Side-chain swaps in a nanobody modelled against a Novosphingobium DUF7146 protein

A tryptophan in a loop near the C terminus is the most distinctive residue of this site on the target, a DUF7146 domain-containing protein from Novosphingobium. Every structure and binding effect described here is predicted by computation, not measured.

Target sequence: MRALRTDRLAIPTAGAEAGLMDADGRERQLVGRLRSLWKAAHPITDTPASIYAVMRGFTGSHAALRYHDHVPLGRGADARFRPALLAALEADAGVIALERLFLDPRTGLPADDLDPPKRLLGRPLGAAVRFGAASNVLGLAEGWETAWSAHILLGIPVWAALGADRLSQVTVPERVEHLILLPDDDAPGRHGARRAIETHAQPGRTIETLFPGGGFNDWNDRHRSEGGGGRRWLRQEA

Starting nanobody sequence: QVQLQESGGGLVQAGGSLRLSCAASGNTYSIYSMGWYRQAPGKEREFVAAITLAGNTKYADSVKGRFTISRDNAKNTVYLQMNSLKPEDTAVYYCASNTGDYWGQGTQVTVSS

Backbone model:
Amino acid sequence: MRALRTDRLAIPTAGAEAGLMDADGRERQLVGRLRSLWKAAHPITDTPASIYAVMRGFTGSHAALRYHDHVPLGRGADARFRPALLAALEADAGVIALERLFLDPRTGLPADDLDPPKRLLGRPLGAAVRFGAASNVLGLAEGWETAWSAHILLGIPVWAALGADRLSQVTVPERVEHLILLPDDDAPGRHGARRAIETHAQPGRTIETLFPGGGFNDWNDRHRSEGGGGRRWLRQEA
Amino acid sequence: QVQLQESGGGLVQAGGSLRLSCAASGNTYSIYSMGWYRQAPGKEREFVAAITLAGNTKYADSVKGRFTISRDNAKNTVYLQMNSLKPEDTAVYYCASNTGDYWGQGTQVTVSS
Repeated sequence: MRALRTDRLAIPTAGAEAGLMDADGRERQLVGRLRSLWKAAHPITDTPASIYAVMRGFTGSHAALRYHDHVPLGRGADARFRPALLAALEADAGVIALERLFLDPRTGLPADDLDPPKRLLGRPLGAAVRFGAASNVLGLAEGWETAWSAHILLGIPVWAALGADRLSQVTVPERVEHLILLPDDDAPGRHGARRAIETHAQPGRTIETLFPGGGFNDWNDRHRSEGGGGRRWLRQEA
Repeated sequence: QVQLQESGGGLVQAGGSLRLSCAASGNTYSIYSMGWYRQAPGKEREFVAAITLAGNTKYADSVKGRFTISRDNAKNTVYLQMNSLKPEDTAVYYCASNTGDYWGQGTQVTVSS
């Protein structure tokens, strides 16, 4: 990556001196920089991120996910640049935040010197990681691995809120007639789903909650165990 | 909860072949993907090959066409068939499950020129 080129924002700050920008100006600059990073990032195919995806039980790629080997971690002069998988949080106006999963580029596994290895960049507001465009139907899940698995298993568009509390915060388009909440099967997920029902209620919209079943916590767990193209192939007496 | 045990390493001449095994025990229902990794002296651990429950495979570029990952569900075992071995394949080979949740202890492969 040529970080200096891809980190530069073309959008001028609104009249403020650089060191005296207000919070809105700093946010606009950050959004401009993260969009430049997203544009510079590559499809995950043939990158360390594709190793991560395979180890999580996925067989392909998706436009919501990209990879870059020079992703900022930290602020200002203390920023370090590291390889990461990027999941784009989109609003109607475009990408406004990124979830960065920092990876060891030789193994494709989460960086073991970071806890957590996933870090949000930007303010997500009503944005979500989008596995497919919303139509008259939309699934809404917590994590992007869960959303991608549910998208594959259920054959519908699924958006990831990136948090149980954010299930109620995502902006769900009015055209969605059937909203399917896909929370993790745990107390935070159940609570977030109940709040999302209240928030997303709209005339003519049905809202249902669908858990993965079978004792699985989330749809990625289910996907990896059976619906992700497989049985328990390492045990005879499963 | 899961124990992984590699075997099949050893000393082999360049151009030779070796088959590594990774036997899984414990809560093997939790295993959804298996990967082989390797670490040469003085180098960082690197990805070699992976296989998923769906049977999809992925290989590092340096081993494509020479190595084959496979599984035997009857034996709870994943294999790495290594053909046309080169001195640069010399390393400790590790088996790992999922996204690095469980690791074996490693098996040494030494390829002499």

Numbering runs sequentially along each chain and follows no antibody scheme. At the start, target Trp233 lies among binder Met34, Leu53, Arg71, Asn73 and Val78. The target helix from Ser50 to Arg56 meets the binder's complementarity-determining regions (CDRs), while target Arg106, Thr107 and Leu109 rest against its framework. Each candidate is made from, and compared with, the current lead: the best design so far, initially the starting nanobody.

1. The swaps p.Ser30Arg and p.Gly35Gln, both in CDR1, together give a poorer predicted binder. In the current lead, Ser30 grazes target Arg232 and Gly35 grazes target Met55. The candidate cannot be placed reliably, so its contacts are unknown. Repulsion between arginines or crowding where glycine stood could be responsible, but the two effects cannot be separated.

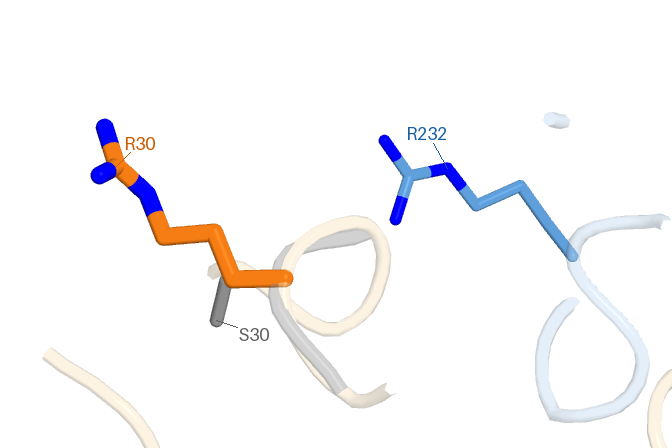
Binder p.Ser30Arg overlaid on the earlier pose near target Arg232, with the old side chain gray, the new one orange and the target blue. Throughout, dashed lines are the polar contacts of just the one model drawn; the text goes by what most predictions agree on, which may be fewer bonds.

2. With p.Thr28Lys in CDR1, the candidate ranks far lower. Thr28 makes only glancing contact with target Leu234 and Arg235, and the lysine version has no dependable pose. A long, positive side chain may be hard to accommodate beside this arginine-rich loop.

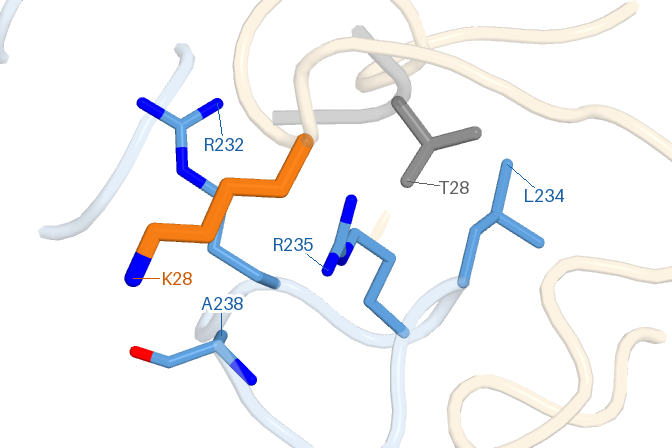
Binder p.Thr28Lys on the earlier pose, with target Arg232, Leu234 and Arg235.

3. The CDR2 swap p.Asn56Tyr brings a large predicted loss. Asn56 rests against target Thr59, whereas the tyrosine candidate yields no trustworthy arrangement of the complex. An aromatic ring may be too bulky for a place occupied by a small amide.

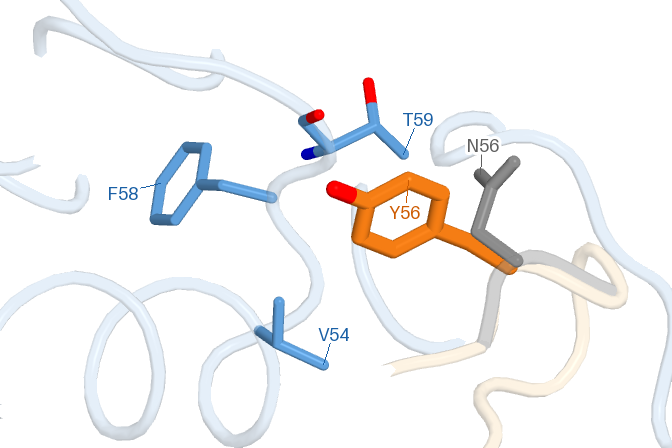
Binder p.Asn56Tyr on the earlier pose, with target Val54, Phe58 and Thr59.

4. In CDR3, p.Asn98Met is predicted to be very harmful. Asn98 only brushes target Met55, and the position of the swapped binder is uncertain. So light a contact does not explain the loss; perhaps the short polar side chain helps shape CDR3 in a way methionine cannot.

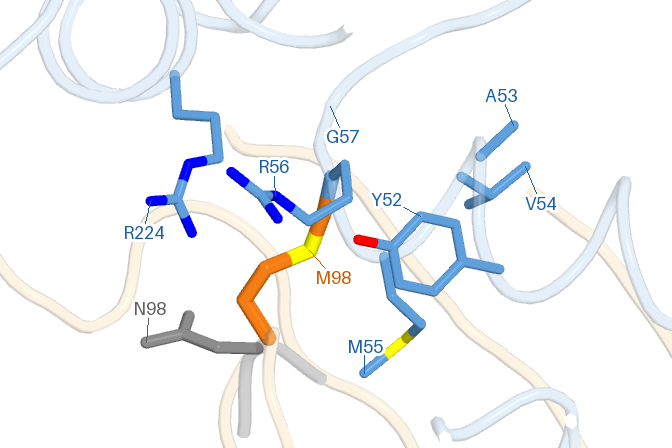
Binder p.Asn98Met with target Tyr52 through Gly57 and Arg224.

5. Combining p.Thr52Trp and p.Lys58His in CDR2 makes the modelled interface deteriorate sharply. Binder Thr52 touches target Val54, while Lys58 hydrogen-bonds to target Ser50 and lies along Ile51 and Val54. No reliable pose emerges afterwards. Tryptophan adds considerable bulk and histidine lacks the reach of lysine, so either could disturb the fit against the helix.

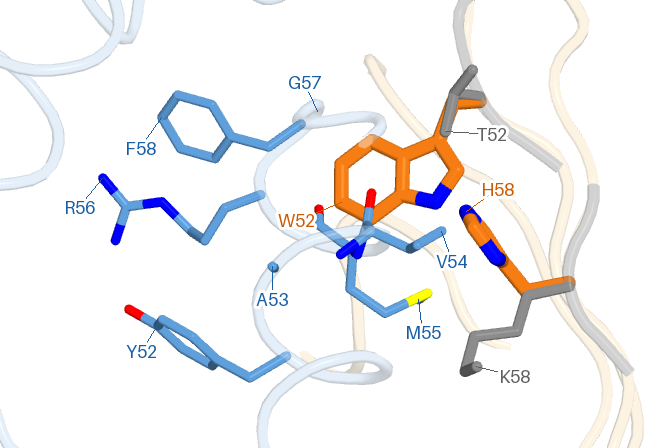
Binder p.Thr52Trp and p.Lys58His on the earlier pose, with target Tyr52 through Phe58.

6. The candidate carrying p.Leu53Met in CDR2 is a much poorer predicted binder. Leu53 sits against target Arg224 and Trp233; the methionine's contacts cannot be assigned with confidence. Both side chains are hydrophobic, which suggests that the branched shape of leucine matters here.

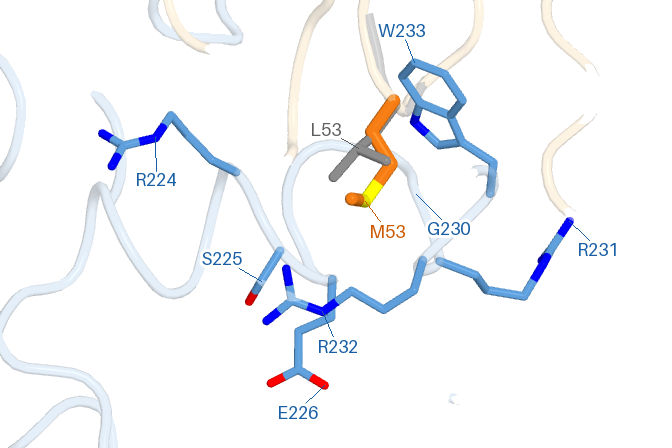
Binder p.Leu53Met on the earlier pose, with target Arg224, Ser225 and Trp233.

7. A CDR3 swap, p.Gly100Asp, ranks far below the current lead. Gly100 lies just within reach of target Leu109, and the candidate finds no convincing placement. Aspartate might bring charge too near that hydrophobic residue, or restrict a backbone turn that glycine permits.

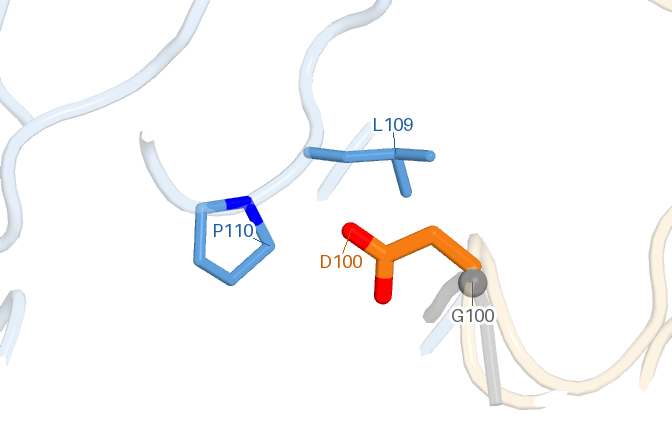
Binder p.Gly100Asp on the earlier pose, with target Leu109 and Pro110.

8. The swap p.Asn98Gln produces a large predicted loss. The original CDR3 residue has only its faint contact with target Met55, and no dependable model shows what replaces it. Glutamine keeps the amide but adds a methylene group, so this result and the methionine one point to length more than polarity.

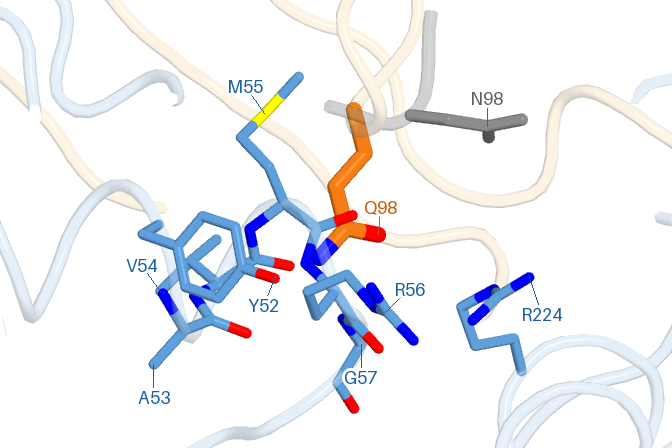
Binder p.Asn98Gln on the earlier pose, with target Met55, Arg56 and Arg224.

9. With p.Thr28Trp in CDR1, the nanobody is a far poorer predicted binder. Threonine skims target Leu234 and Arg235, while the tryptophan candidate cannot be positioned with any certainty. Since lysine also fares badly here, excess size is a likelier shared cause than charge.

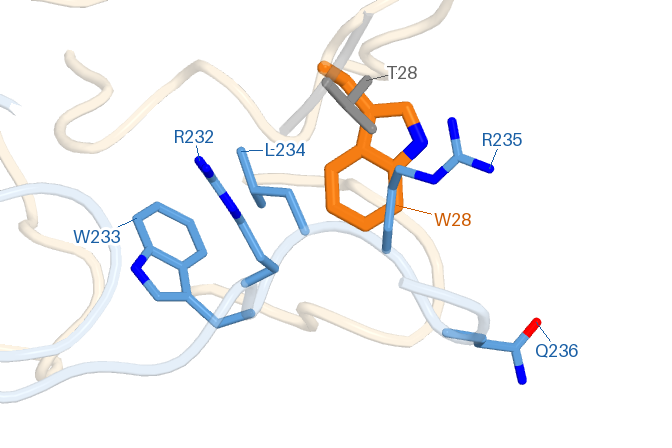
Binder p.Thr28Trp on the earlier pose, with target Arg232 through Gln236.

10. The CDR1 swap p.Ser33Thr gives a predicted gain. Ser33 lies against target Met55 and hydrogen-bonds to its backbone. Threonine stays against Met55 but bonds to the backbone of target Val54 instead. Its added methyl group may orient the retained hydroxyl more favorably near the end of the helix. This candidate becomes the current lead.

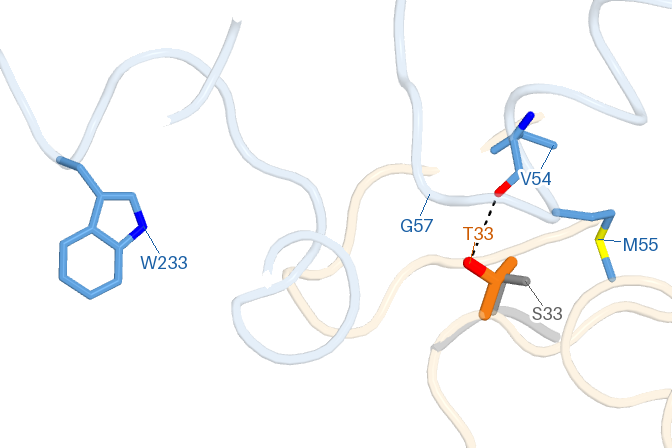
Binder p.Ser33Thr with target Val54, Met55, Gly57 and Trp233.

11. Together, p.Lys58Asn in CDR2 and p.Asn98Gln in CDR3 are predicted to be very harmful. In the current lead, Lys58 engages target Ser50, Ile51 and Val54, and Asn98 lightly touches target Met55 and Arg224. The new complex is too uncertain to interpret. Glutamine alone is damaging in candidate 8, but this pair does not reveal each swap's share.

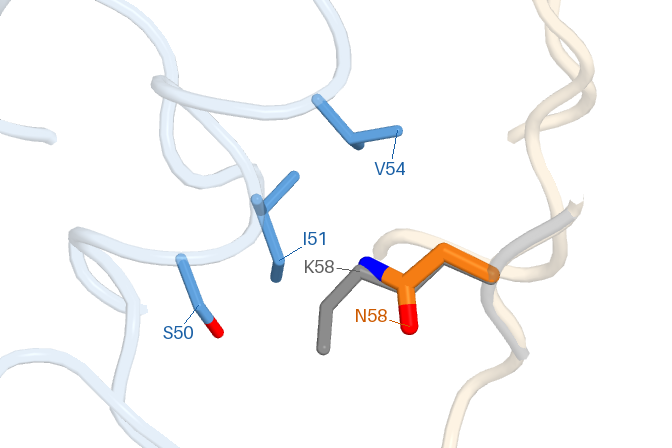
Binder p.Lys58Asn on the earlier pose, with target Ser50, Ile51 and Val54.

12. With p.Tyr32Ser in CDR1 and p.Ala54Gln in CDR2, the modelled interface improves greatly. Tyr32 contacts target Arg224 and Ser225, of which serine keeps only Arg224. Ala54 touches target Gly227 and bonds to it backbone to backbone, whereas glutamine hydrogen-bonds to the backbone of target Arg224 and Glu226. The pose shifts, and binder Leu53 gains contact with target Gly228. Removing the ring may let the binder settle while the amide reaches exposed backbone, although neither swap is tested alone. Both are carried forward.

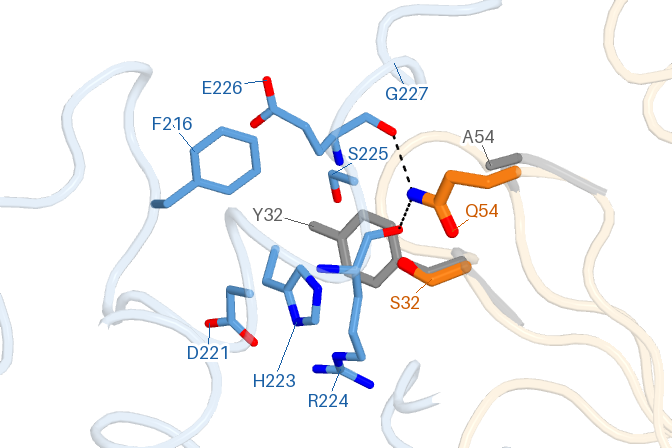
Binder p.Tyr32Ser and p.Ala54Gln with target His223 through Gly227.

13. On its own, p.Lys58Asn in CDR2 ranks lower than the current lead. Asparagine retains contact with target Val54 but gives up Ile51 and the hydrogen bond to Ser50, probably because it is too short. Binder Gln54 gains contact with target Gly227, which evidently does not compensate.

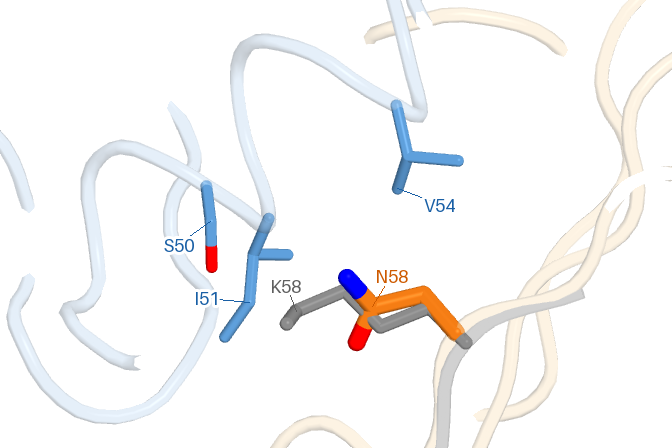
Binder p.Lys58Asn with target Ser50, Ile51 and Val54.

14. The CDR3 swap p.Asn98Tyr results in a predicted loss. Where asparagine merely grazes target Met55 and Arg224, tyrosine lies against Arg56 and Arg224. However, the pose shifts: binder Leu53 leaves target Gly228, and binder Gln54 loses its bond to the Arg224 backbone. The larger residue appears to make local contact at the expense of CDR2.

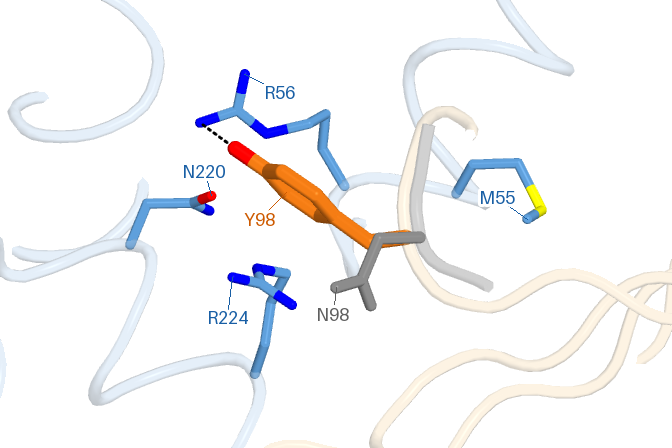
Binder p.Asn98Tyr with target Met55, Arg56, Asn220 and Arg224.

15. Introducing p.Thr99Phe in CDR3 makes a poorer predicted binder. Threonine nestles against target Tyr52, Met55 and Arg56; phenylalanine keeps the latter two but loses Tyr52. The candidate falls behind even though binder Ser32 and Asn98 gain hydrogen bonds to target Arg224, suggesting that a compact side chain fits this face of the helix better.

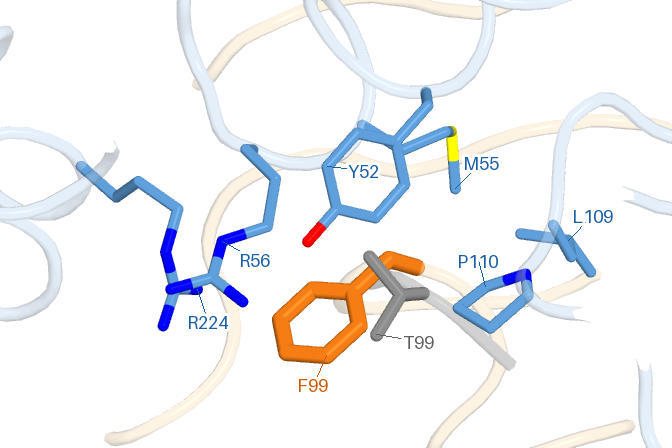
Binder p.Thr99Phe with target Tyr52, Met55, Arg56 and Arg224.

16. With p.Lys58Thr in CDR2, the modelled interface deteriorates. Like asparagine, threonine touches target Val54 but loses Ile51 and the bond to Ser50. Lysine seems suited to this spot because its long hydrocarbon stem can lie along hydrophobic residues while its amino group reaches the serine.

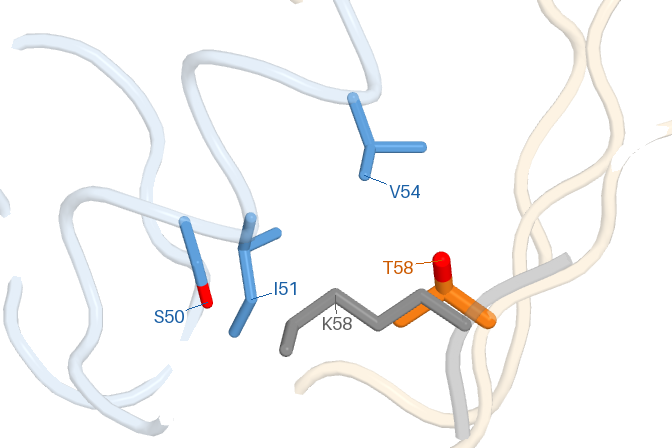
Binder p.Lys58Thr with target Ser50, Ile51 and Val54.

17. The CDR1 swap p.Tyr29Glu is predicted to be helpful. In the current lead, Tyr29 only brushes target Arg231. Glu29 hydrogen-bonds through its own backbone to target Arg232, and binder Asn76 bonds to the backbone of target Leu234, restoring interactions seen in the starting model. A negative charge plausibly suits this arginine-rich loop, although Glu29 forms no modelled salt bridge. The swap is kept.

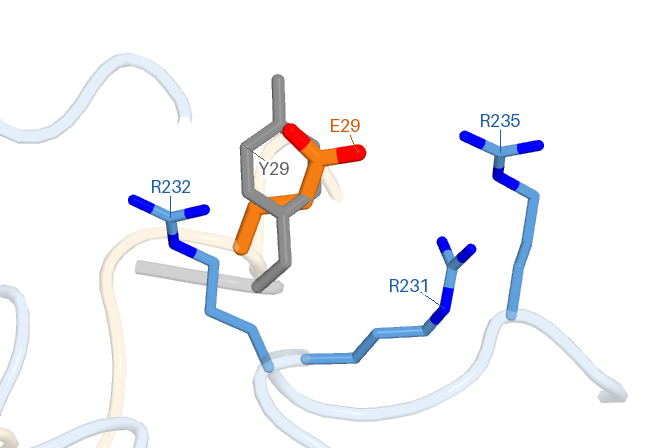
Binder p.Tyr29Glu with target Arg231, Arg232 and Arg235.

Candidate 17 is the best design overall, combining p.Tyr29Glu, p.Tyr32Ser, p.Ser33Thr and p.Ala54Gln. It ranks far higher than the starting nanobody, and its interface is predicted with confidence.

Final nanobody sequence: QVQLQESGGGLVQAGGSLRLSCAASGNTESISTMGWYRQAPGKEREFVAAITLQGNTKYADSVKGRFTISRDNAKNTVYLQMNSLKPEDTAVYYCASNTGDYWGQGTQVTVSS

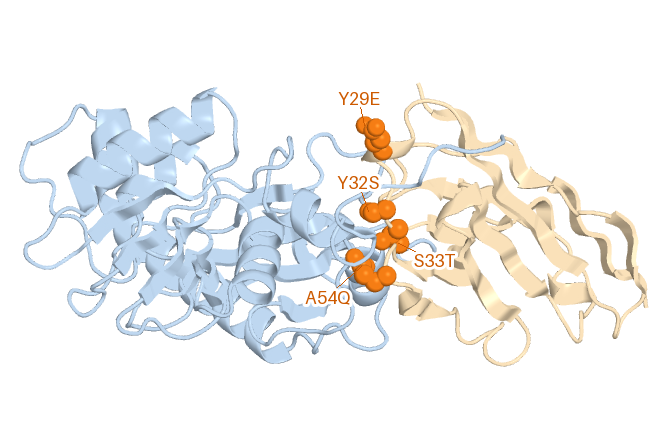
The whole final complex, with the target pale blue, the binder pale orange and the side chains that differ from the start as orange spheres.

For this target, the predictions favor a binder that surrounds target Trp233, here with Ala24, Thr28, Ile31, Met34, Arg71, Asn73 and Asn76. The framework carries another patch: binder Tyr37, Arg45, Phe47 and Trp103 collectively cover target Thr107 and Leu109, and binder Glu44 forms a salt bridge with target Arg106. No candidate varies these framework residues, so their value is inferred from contacts alone.

Against the target's Ser50 to Arg56 helix, the favored binder has a long lysine at position 58 and compact threonines at 33 and 99. Near target Arg224 to Gly227, it has a branched leucine at 53 and, as a pair, a small serine at 32 and a hydrogen-bonding glutamine at 54. Beside the target's arginine-rich loop, glutamate is preferred to tyrosine at binder position 29.

The predictions argue against shortening binder Lys58 or enlarging Thr28, Asn56, Asn98, Thr99 or Gly100, and against combining arginine at 30 with glutamine at 35. Several of these positions make only faint contact before the swap, so a light touch on this target should not be read as room for a bigger side chain.